# A nanobody on an arginine-rich helical surface

The surface under the nanobody was made mostly of helix. T13, Q14, E17, M18 and T21 lay along one helix; L74, G75, L78 and R79 lay on another. Beside them sat R51 in a strand and R72 and R73 in a loop. It was a mixed patch, with a little grease, some polar groups and a good deal of positive charge. The target was a bacterial Sigma 54 modulation protein / S30EA ribosomal protein, or one domain of it.

Target sequence: MNIDIRAGDLTPTQAREMSTTVRNALRDVGHRIARVVVRVSALAGKRHAARNCVIEVHMTDGHVEYVEERQRRLGSALRRAVRRAWQAAARWVALQLPKRQTLRLPRRQTH

The binder was a nanobody, numbered straight along its chain rather than by an antibody scheme.

Starting binder sequence: QVQLQESGGGLVQPGGSLRLSCAASGTISIIFDLGWYRQAPGKERELVASIDGNDNPDYAESVEGRFTISRDNVKNTLYLQMNSLKPEDTAMYYCRDDATDSWGQGTQVTVSS

Modelled complex:
Amino acid sequence: MNIDIRAGDLTPTQAREMSTTVRNALRDVGHRIARVVVRVSALAGKRHAARNCVIEVHMTDGHVEYVEERQRRLGSALRRAVRRAWQAAARWVALQLPKRQTLRLPRRQTH
Amino acid sequence: QVQLQESGGGLVQPGGSLRLSCAASGTISIIFDLGWYRQAPGKERELVASIDGNDNPDYAESVEGRFTISRDNVKNTLYLQMNSLKPEDTAMYYCRDDATDSWGQGTQVTVSS
């Protein structure tokens, strides 16, 4: 799983912590993920500063999941975005199972 | 695996000041929030103050203007300066690192005549 952090306002150390966070959150489905792109931006022109976190999950079969979170804090935006990215990827993986099997989703990672 | 340890609590008179410290065993997060929480007897734990990786603070309304949160990334330590203490500030105070969902063991603050 290749992780690409795209954020103009993060330090290299912050980008490394973000990459580690994403890798850990997606670990149990990571063998079905080819690439993850994370885009972080600030939303301007609002009464409150907000952080926007977009995660694209490129599956090994060519399917792409897309999530977007907007929160006041970067950490909250990232945590919510990675949780939803995991859920979307796990749901996609479960849908690839044969119809005669009992559907079983992977357990959610706890941190 | 970050371990957190609070210190600096004690008994003070109303109007007094205390400075709480939270020492981390490792590097504290610069993406996720760090926070101080408190729990009074018979009440739920509540957020007192938080600080993000860029040192932007946020405060509960009940402590705004009286408490100041700060951090030292070299010492991996979180601080809470508490001024103009009131009896309703009496509680066990805990620090938290949101990145690892880690809590300290708490330090008691008692504000009494």

Each variant was built on the best design so far, called the parent sequence. Structures and outcomes alike were computed: every change in binding described here was predicted, and none was measured.

## 1. F32W

F32 sat in CDR1, the binder's first loop. Its ring rested against the target's T21, G75, L78 and R79. The substitution put a larger aromatic side chain, tryptophan, in the same place.

The variant ranked far worse in silico, and the parent sequence stayed. The model no longer settled on a trustworthy placement, so no new contacts could be read. The likely reason was size: the indole may have been too big for this site.

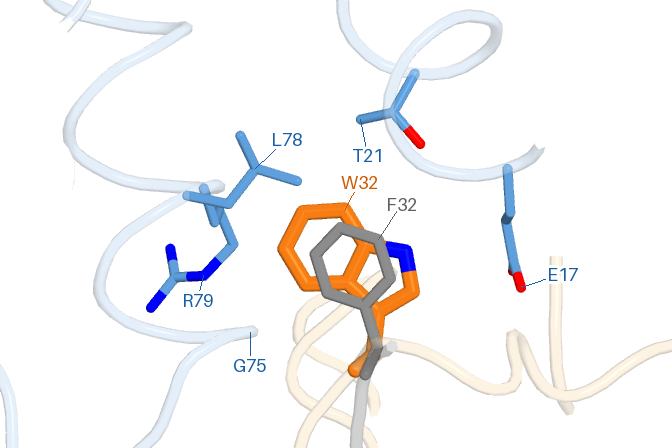
F32W, with the old side chain in gray, the new one in orange and target residues E17, T21, G75, L78 and R79 in blue. Dashes in these pictures mark polar contacts in a single prediction; the discussion ignores those that don't recur across predictions.

## 2. F32L

The same phenylalanine, with the same four target neighbors, was now replaced by leucine, which is greasy but smaller and not aromatic.

This substitution was predicted to destabilize the complex badly, and the parent sequence was kept. Again the binding arrangement could not be modelled with confidence. With both a larger and a smaller side chain disfavored, the site probably suited the particular size and flat ring of phenylalanine.

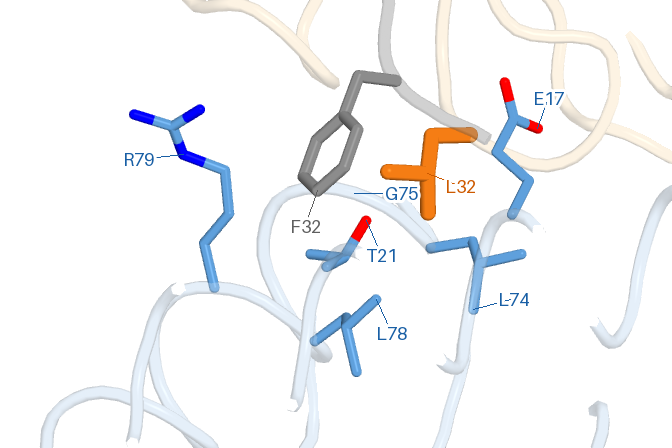
F32L, shown with target residues E17, T21, L74, G75, L78 and R79.

## 3. I31N

I31, next door in CDR1, packed against Q14, E17 and L74 of the target. Its backbone also hydrogen-bonded to E17 and to the backbone of G75. Asparagine replaced the greasy side chain with a polar one.

The variant underperformed the parent sequence by a wide margin and was not carried forward. No reliable interface emerged from the model. A polar amide was probably a poor exchange for a greasy side chain beside L74.

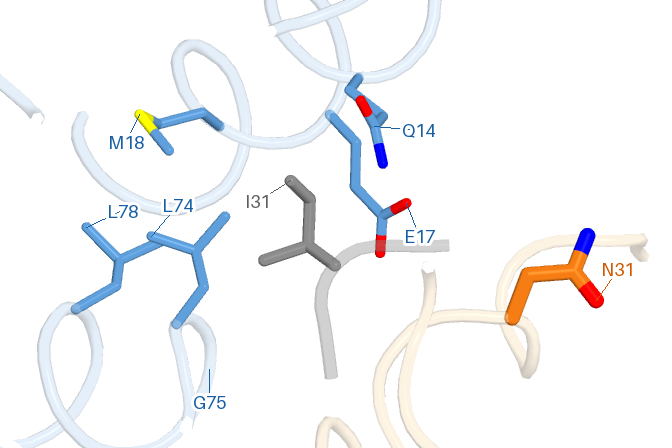
I31N laid onto the earlier design's pose, with target residues Q14, E17, M18, L74, G75 and L78.

## 4. D52T

D52, in CDR2, lay against the target's R73 and formed a salt bridge with it. Threonine kept a polar side chain there but removed the negative charge.

In silico it ranked far worse, leaving the parent sequence in place. T52 made only slight contact with R73. Elsewhere, I31 reached M18 but lost its backbone hydrogen bond to E17, and F32 no longer packed against L78. Losing the charge opposite an arginine was the likeliest cause.

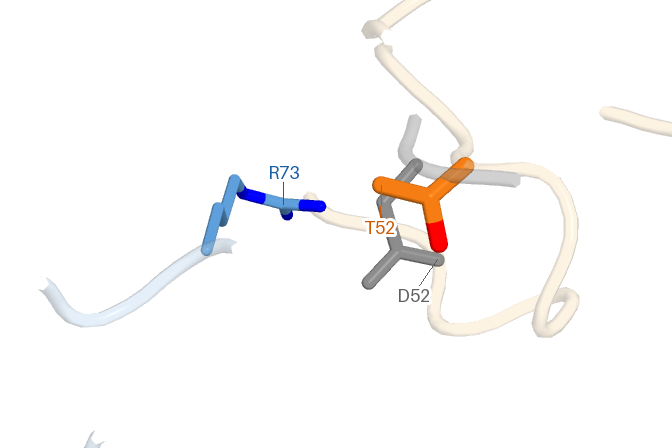
D52T, shown with target residue R73.

## 5. I30V

I30, in CDR1, packed against T13 and Q14, and its backbone hydrogen-bonded to Q14 and E17. Valine trimmed the side chain slightly while keeping it greasy and branched.

The variant ranked better and became the new parent sequence. V30 kept every one of those contacts, so the contacts did not explain the gain. They showed only that the smaller side chain still served this spot.

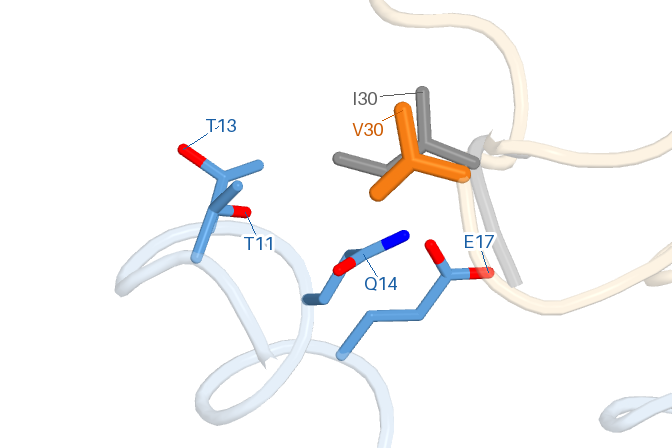
I30V, shown with target residues T11, T13, Q14 and E17.

## 6. I31V

In the new parent sequence, I31 packed against the target's Q14, E17 and M18 and kept its backbone hydrogen bonds to E17 and G75. The same small trim, isoleucine to valine, was now made here.

The result was level with the parent sequence, which was retained. V31 held all those contacts and added L74, while the binder's D33 packed against R73. Both side chains are greasy and similar in shape, which probably explains the near tie.

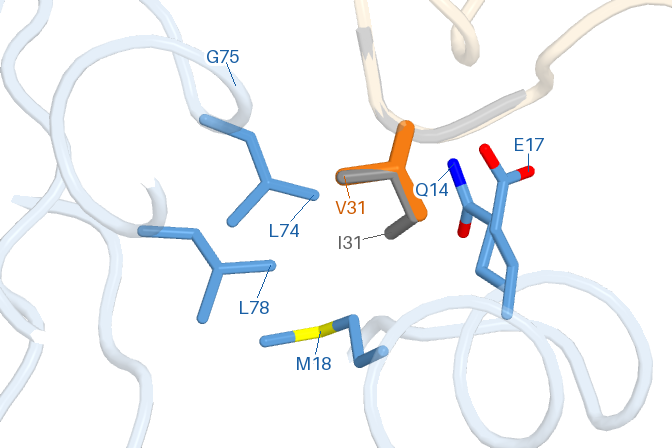
I31V, shown with target residues Q14, E17, M18, L74, G75 and L78.

## 7. S50I

S50, in CDR2, made only slight contact with the target's R73. Isoleucine was bulkier and greasy.

Predicted binding was essentially unchanged, and the parent sequence stayed. I50 did pack against R73, as did D33, and D98 formed a salt bridge with R79. In exchange, D52 lost its packing against R73. These gains and losses may have roughly cancelled.

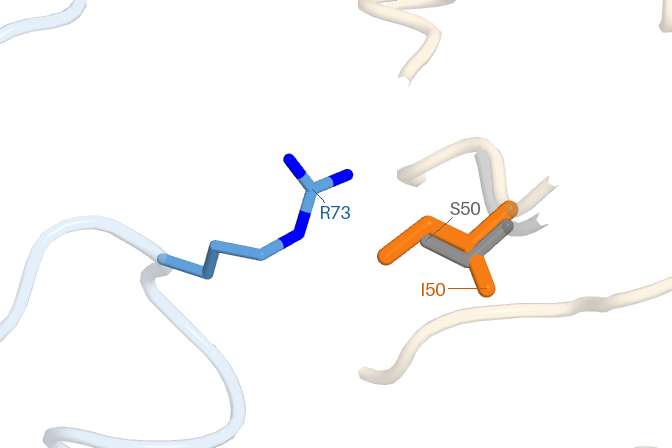
S50I, shown with target residue R73.

## 8. I31F/G53F/D58E/A99F

Four substitutions came together. I31 had its greasy contacts and backbone hydrogen bonds; G53 grazed Q14; D58 formed a salt bridge with R72; and A99, in CDR3, lightly touched E17 and R79. Three became phenylalanine, and D58 became the longer acid.

The set was predicted to destabilize the complex strongly, so the parent sequence remained. The binder shifted on the target. F31 lost lasting contact, while F53 packed against L10, Q14 and L74. E58 kept its salt bridge. F99 packed against T21, G75, L78 and R79, the patch F32 had used in the starting design. Crowding by the added rings was a plausible cause, but no single substitution could be blamed.

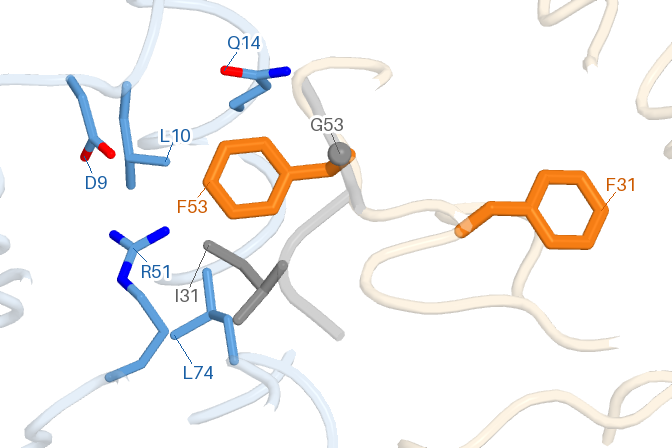
I31F and G53F, with the old binder laid onto the new pose and target residues D9, L10, Q14, R51 and L74.

## 9. V30A/I51K/P57L/D98L

V30 carried its packing on T13 and Q14 and its backbone hydrogen bonds to Q14 and E17. I51 and P57 only brushed R73. D98, in CDR3, hydrogen-bonded to R79 through its backbone. The substitutions shrank V30, put a positive charge at 51 and removed a negative one at 98.

The combination ranked far worse, and the parent sequence was unchanged. No dependable pose survived to show new contacts. Shifting the binder's charge toward positive near arginines probably hurt, though the four effects could not be separated.

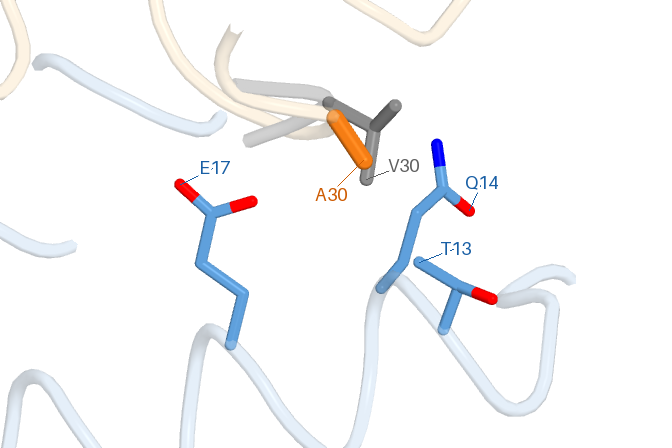
V30A, shown with target residues T13, Q14 and E17.

## 10. D52P

D52 again packed against R73 and held it in a salt bridge. This time the replacement was proline, uncharged and rigid.

The variant ranked worse, and the parent sequence was kept. P52 hardly met R73. S50 gained a hydrogen bond to R73, G53 a backbone one to Q14, and D98 a salt bridge with R79; N54 lost its hydrogen bond to Q14, and N56 its backbone one to R73. As with threonine, the missing negative charge was the likely cost.

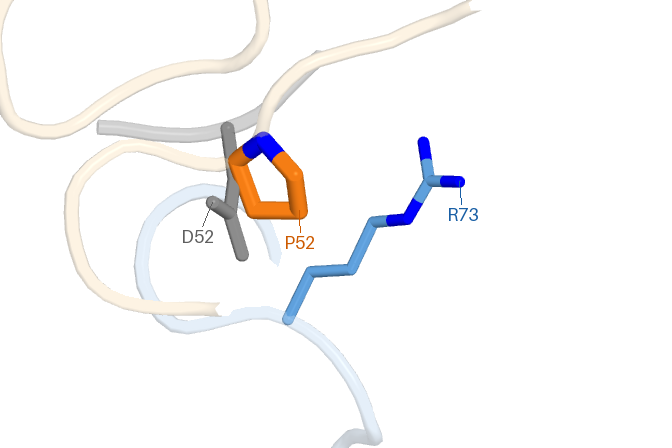
D52P, shown with target residue R73.

## 11. S29F/V30P/I31L/N56D

Three of these substitutions fell side by side in CDR1. S29 hydrogen-bonded to the target's E17, V30 and I31 made their packing and backbone contacts, and N56, in CDR2, hydrogen-bonded to R73 through its backbone.

Together they underperformed in silico by a large margin, and the parent sequence went forward unchanged. The model gave no arrangement worth interpreting. Proline's restricted backbone may have disturbed a segment that relied on backbone hydrogen bonds, but the other three changes could have contributed.

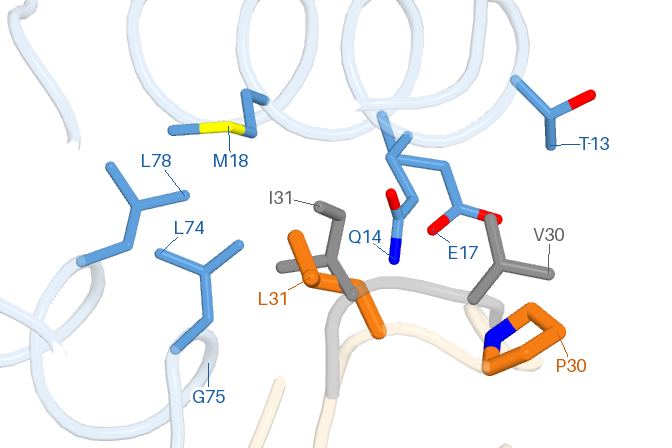
I31L and V30P, shown with target residues T13, Q14, E17, M18, L74, G75 and L78.

## 12. N54D

N54, in CDR2, hydrogen-bonded to the target's Q14. Aspartate was nearly the same size but carried a negative charge.

This variant outperformed the parent sequence and replaced it. D54 formed a salt bridge with R51. S50 gained a hydrogen bond to R73, G53 a backbone one to Q14, and D98 a salt bridge with R79, although D52 gave up its salt bridge with R73. The new charge pairing with R51 was the likeliest source of the gain.

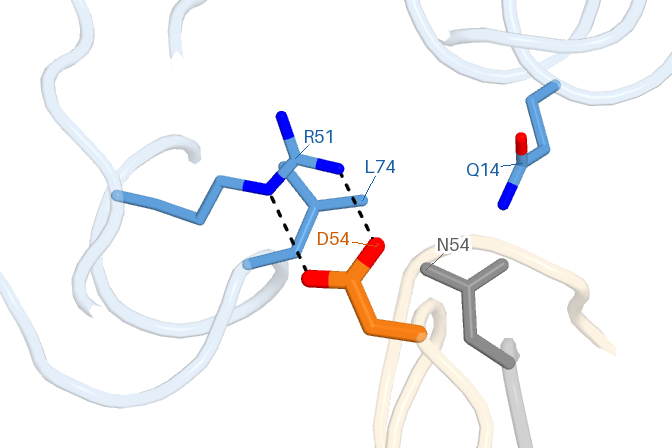
N54D, shown with target residues Q14, R51 and L74.

## 13. I31V/G53A/N56R/A99G

I31 now packed against Q14, E17 and L74, with its backbone hydrogen bonds intact. G53 hydrogen-bonded to Q14 through its backbone, N56 grazed R73, and A99 lightly touched E17 and R79.

The four together made no clear difference, and the parent sequence stayed. V31 added M18, and A53 kept its hydrogen bond and packed against L74. R56 packed against A49, and its side chain hydrogen-bonded to the backbone of A49 and R72. G99 retained only a light touch on R79. The extra contacts brought no predicted benefit, and the model did not show why.

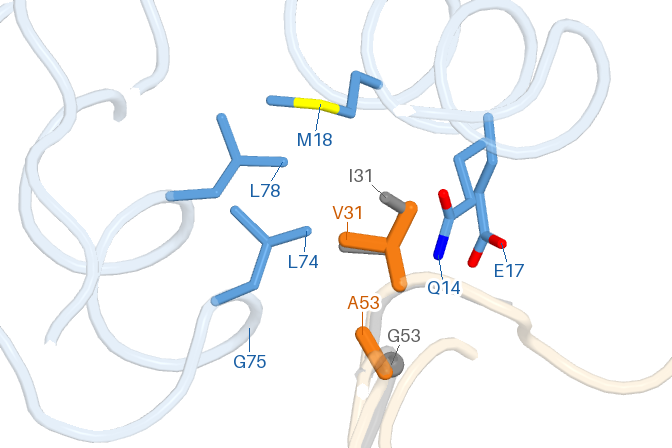
I31V and G53A, shown with target residues Q14, E17, M18, L74, G75 and L78.

## 14. N56R

Here the arginine at 56 was tested alone, in place of an asparagine that barely met R73.

The variant ranked about level, so the parent sequence was retained. R56 ended up near R72, another positive charge. That pairing offered no obvious attraction, which may be why the larger side chain earned nothing.

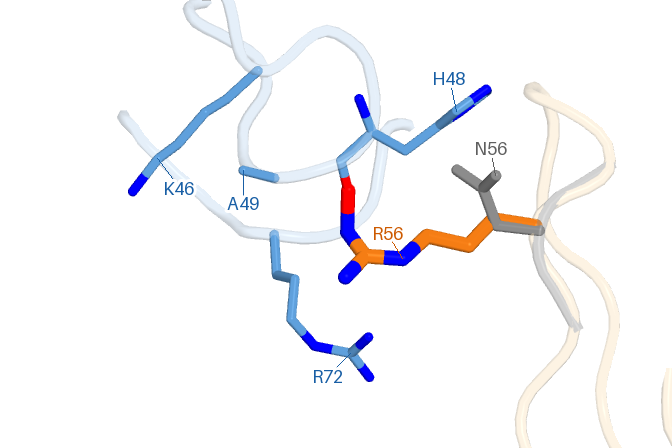
N56R, shown with target residues K46, H48, A49 and R72.

## 15. D54G

D54 held its salt bridge with the target's R51. Glycine removed the side chain altogether.

The substitution was predicted to destabilize the complex, and the parent sequence was kept. G54 had no lasting contact with the target. D52 regained its salt bridge with R73, but I31 lost its packing on L74. The lost charge pairing with R51 was the probable reason.

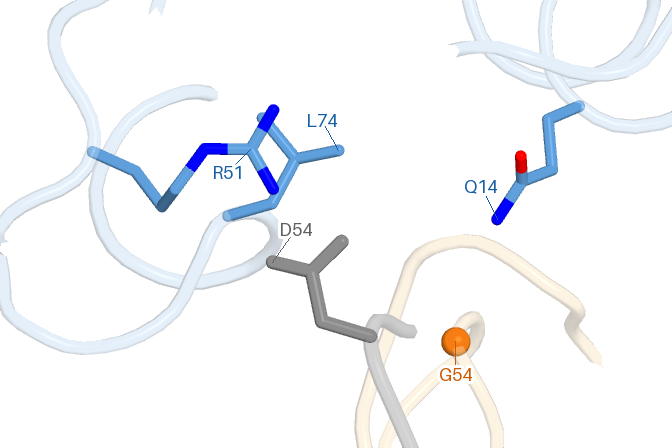
D54G, shown with target residues Q14, R51 and L74.

## 16. I31V

This trim returned alone, now in the parent sequence carrying D54. I31 packed against Q14, E17 and L74, with backbone hydrogen bonds to E17 and G75.

Once more the outcome was a near tie, and the parent sequence did not change. V31 preserved those contacts and added M18. The two similar greasy side chains again seemed interchangeable.

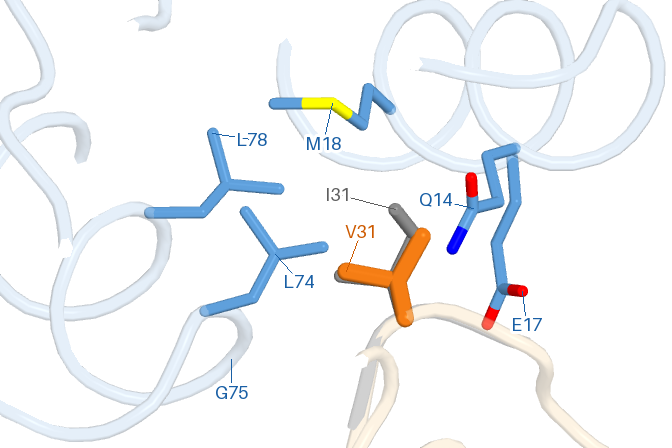
I31V, shown with target residues Q14, E17, M18, L74, G75 and L78.

## 17. D33E/S50V/I51R/D98N

D33 packed against R73 and formed a salt bridge with it. S50 hydrogen-bonded to R73, I51 barely reached it, and D98 met R79 through both a backbone hydrogen bond and a salt bridge.

The set ranked worse, and the parent sequence held. E33 kept both of its interactions, but V50 and R51 only skimmed R73, and N98 kept just the backbone hydrogen bond. V30 packed against E17, D54 packed against L74, and D52 hydrogen-bonded to L74's backbone, while I31 lost its hydrogen bond to G75. Less negative charge facing the arginines may have been costly, but the shares could not be divided.

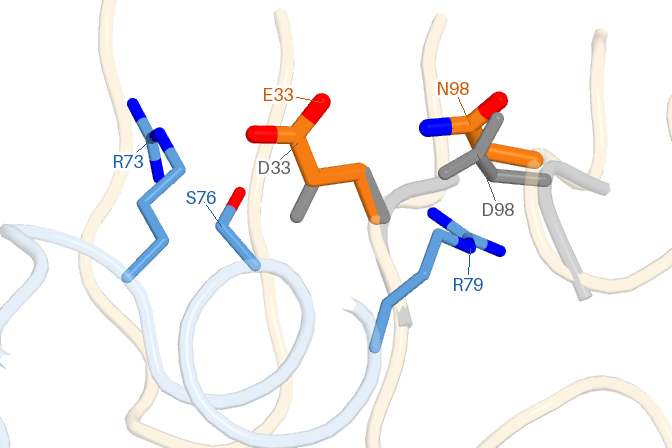
D33E and D98N, shown with target residues R73, S76 and R79.

## 18. S29L/V30N/S50T/D98Y

S29 hydrogen-bonded to E17, V30 had its packing and backbone contacts, S50 hydrogen-bonded to R73, and D98 paired with R79. The substitutions made 29 greasy and 30 polar, kept a hydroxyl at 50 and removed the charge at 98.

In silico the variant ranked far worse, and the parent sequence remained. No convincing interface was modelled. Swapped polarity in CDR1 and the lost acid were both plausible causes, and neither was isolated.

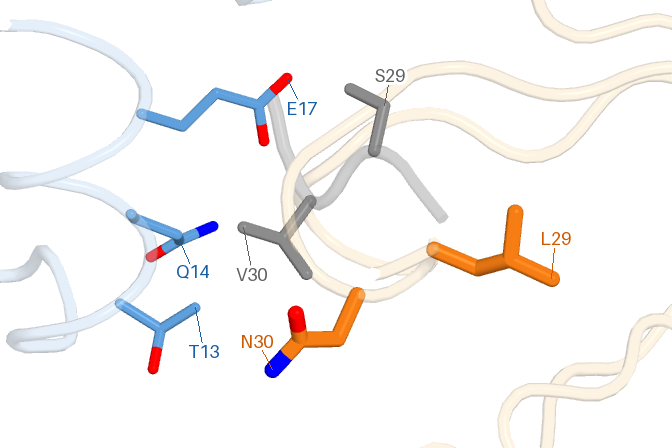
V30N and S29L laid onto the earlier design's pose, with target residues T13, Q14 and E17.

## 19. I28L/I31V/S50N/A99G

I28 had no lasting contact with the target. I31 had its usual packing and backbone hydrogen bonds, S50 hydrogen-bonded to R73, and A99 lightly touched E17 and R79.

The combination was predicted to stabilize the complex and became the new parent sequence. L28 still stood clear of the target, V31 added M18, N50 only skimmed R73, and G99 touched R79 alone. These contacts did not explain the gain. I31V had been neutral by itself, and the credit could not be assigned among the four.

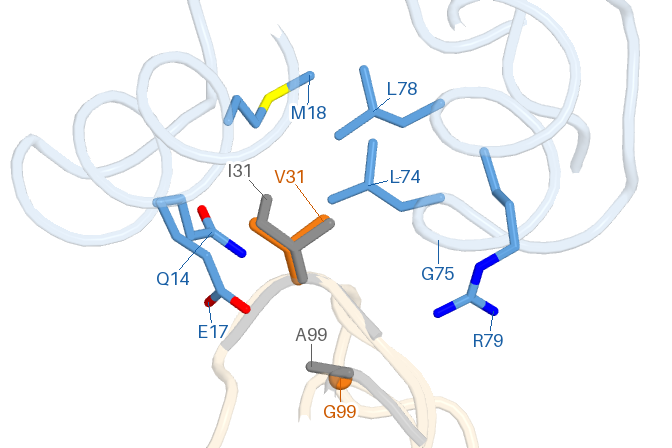
I31V and A99G, shown with target residues Q14, E17, M18, L74, G75, L78 and R79.

## The design that finished ahead

This last variant was the overall best, predicted to bind far better than the starting design. It carried I28L, I30V, I31V, S50N, N54D and A99G.

Final binder sequence: QVQLQESGGGLVQPGGSLRLSCAASGTLSVVFDLGWYRQAPGKERELVANIDGDDNPDYAESVEGRFTISRDNVKNTLYLQMNSLKPEDTAMYYCRDDGTDSWGQGTQVTVSS

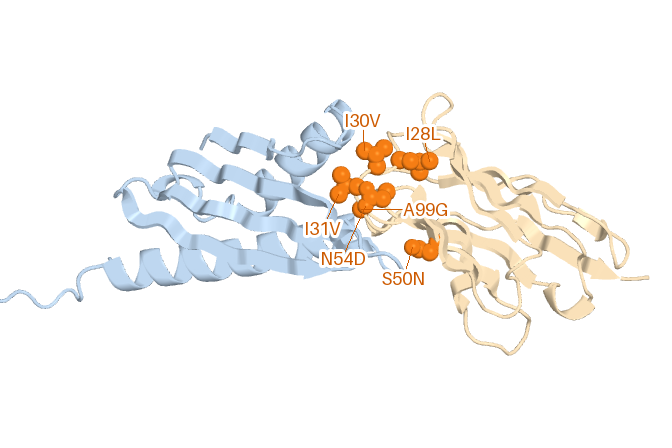
The whole final complex, with the target in pale blue, the binder in pale orange and the side chains that differ from the start as orange spheres.

## What this target wants from a binder

The predictions favored a greasy CDR1 edge flanked by acids. Position 32 wanted phenylalanine; tryptophan and leucine both failed there. Position 31 accepted isoleucine or valine but not asparagine, and phenylalanine and leucine appeared only in sets that failed. Valine served well at 30; alanine, proline and asparagine there also came only in failed sets.

Against the target's arginines, the predictions favored negative charge. Aspartate at 52 faced R73, and both uncharged replacements lost ground. Aspartate at 54 paired with R51 and outranked asparagine and glycine. Acids at 33, 58 and 98 faced R73, R72 and R79, and keeping them looked prudent, though they were changed only in combinations. The same caution applied to S29 and its hydrogen bond to E17.

Positions 50 and 56 looked more forgiving: isoleucine at 50 and arginine at 56 were each neutral alone. The main things to avoid were removing the acids at 52 and 54, putting a polar side chain at 31, and resizing the ring at 32. Adding bulky rings or positive charge nearby also looked risky, on less certain evidence.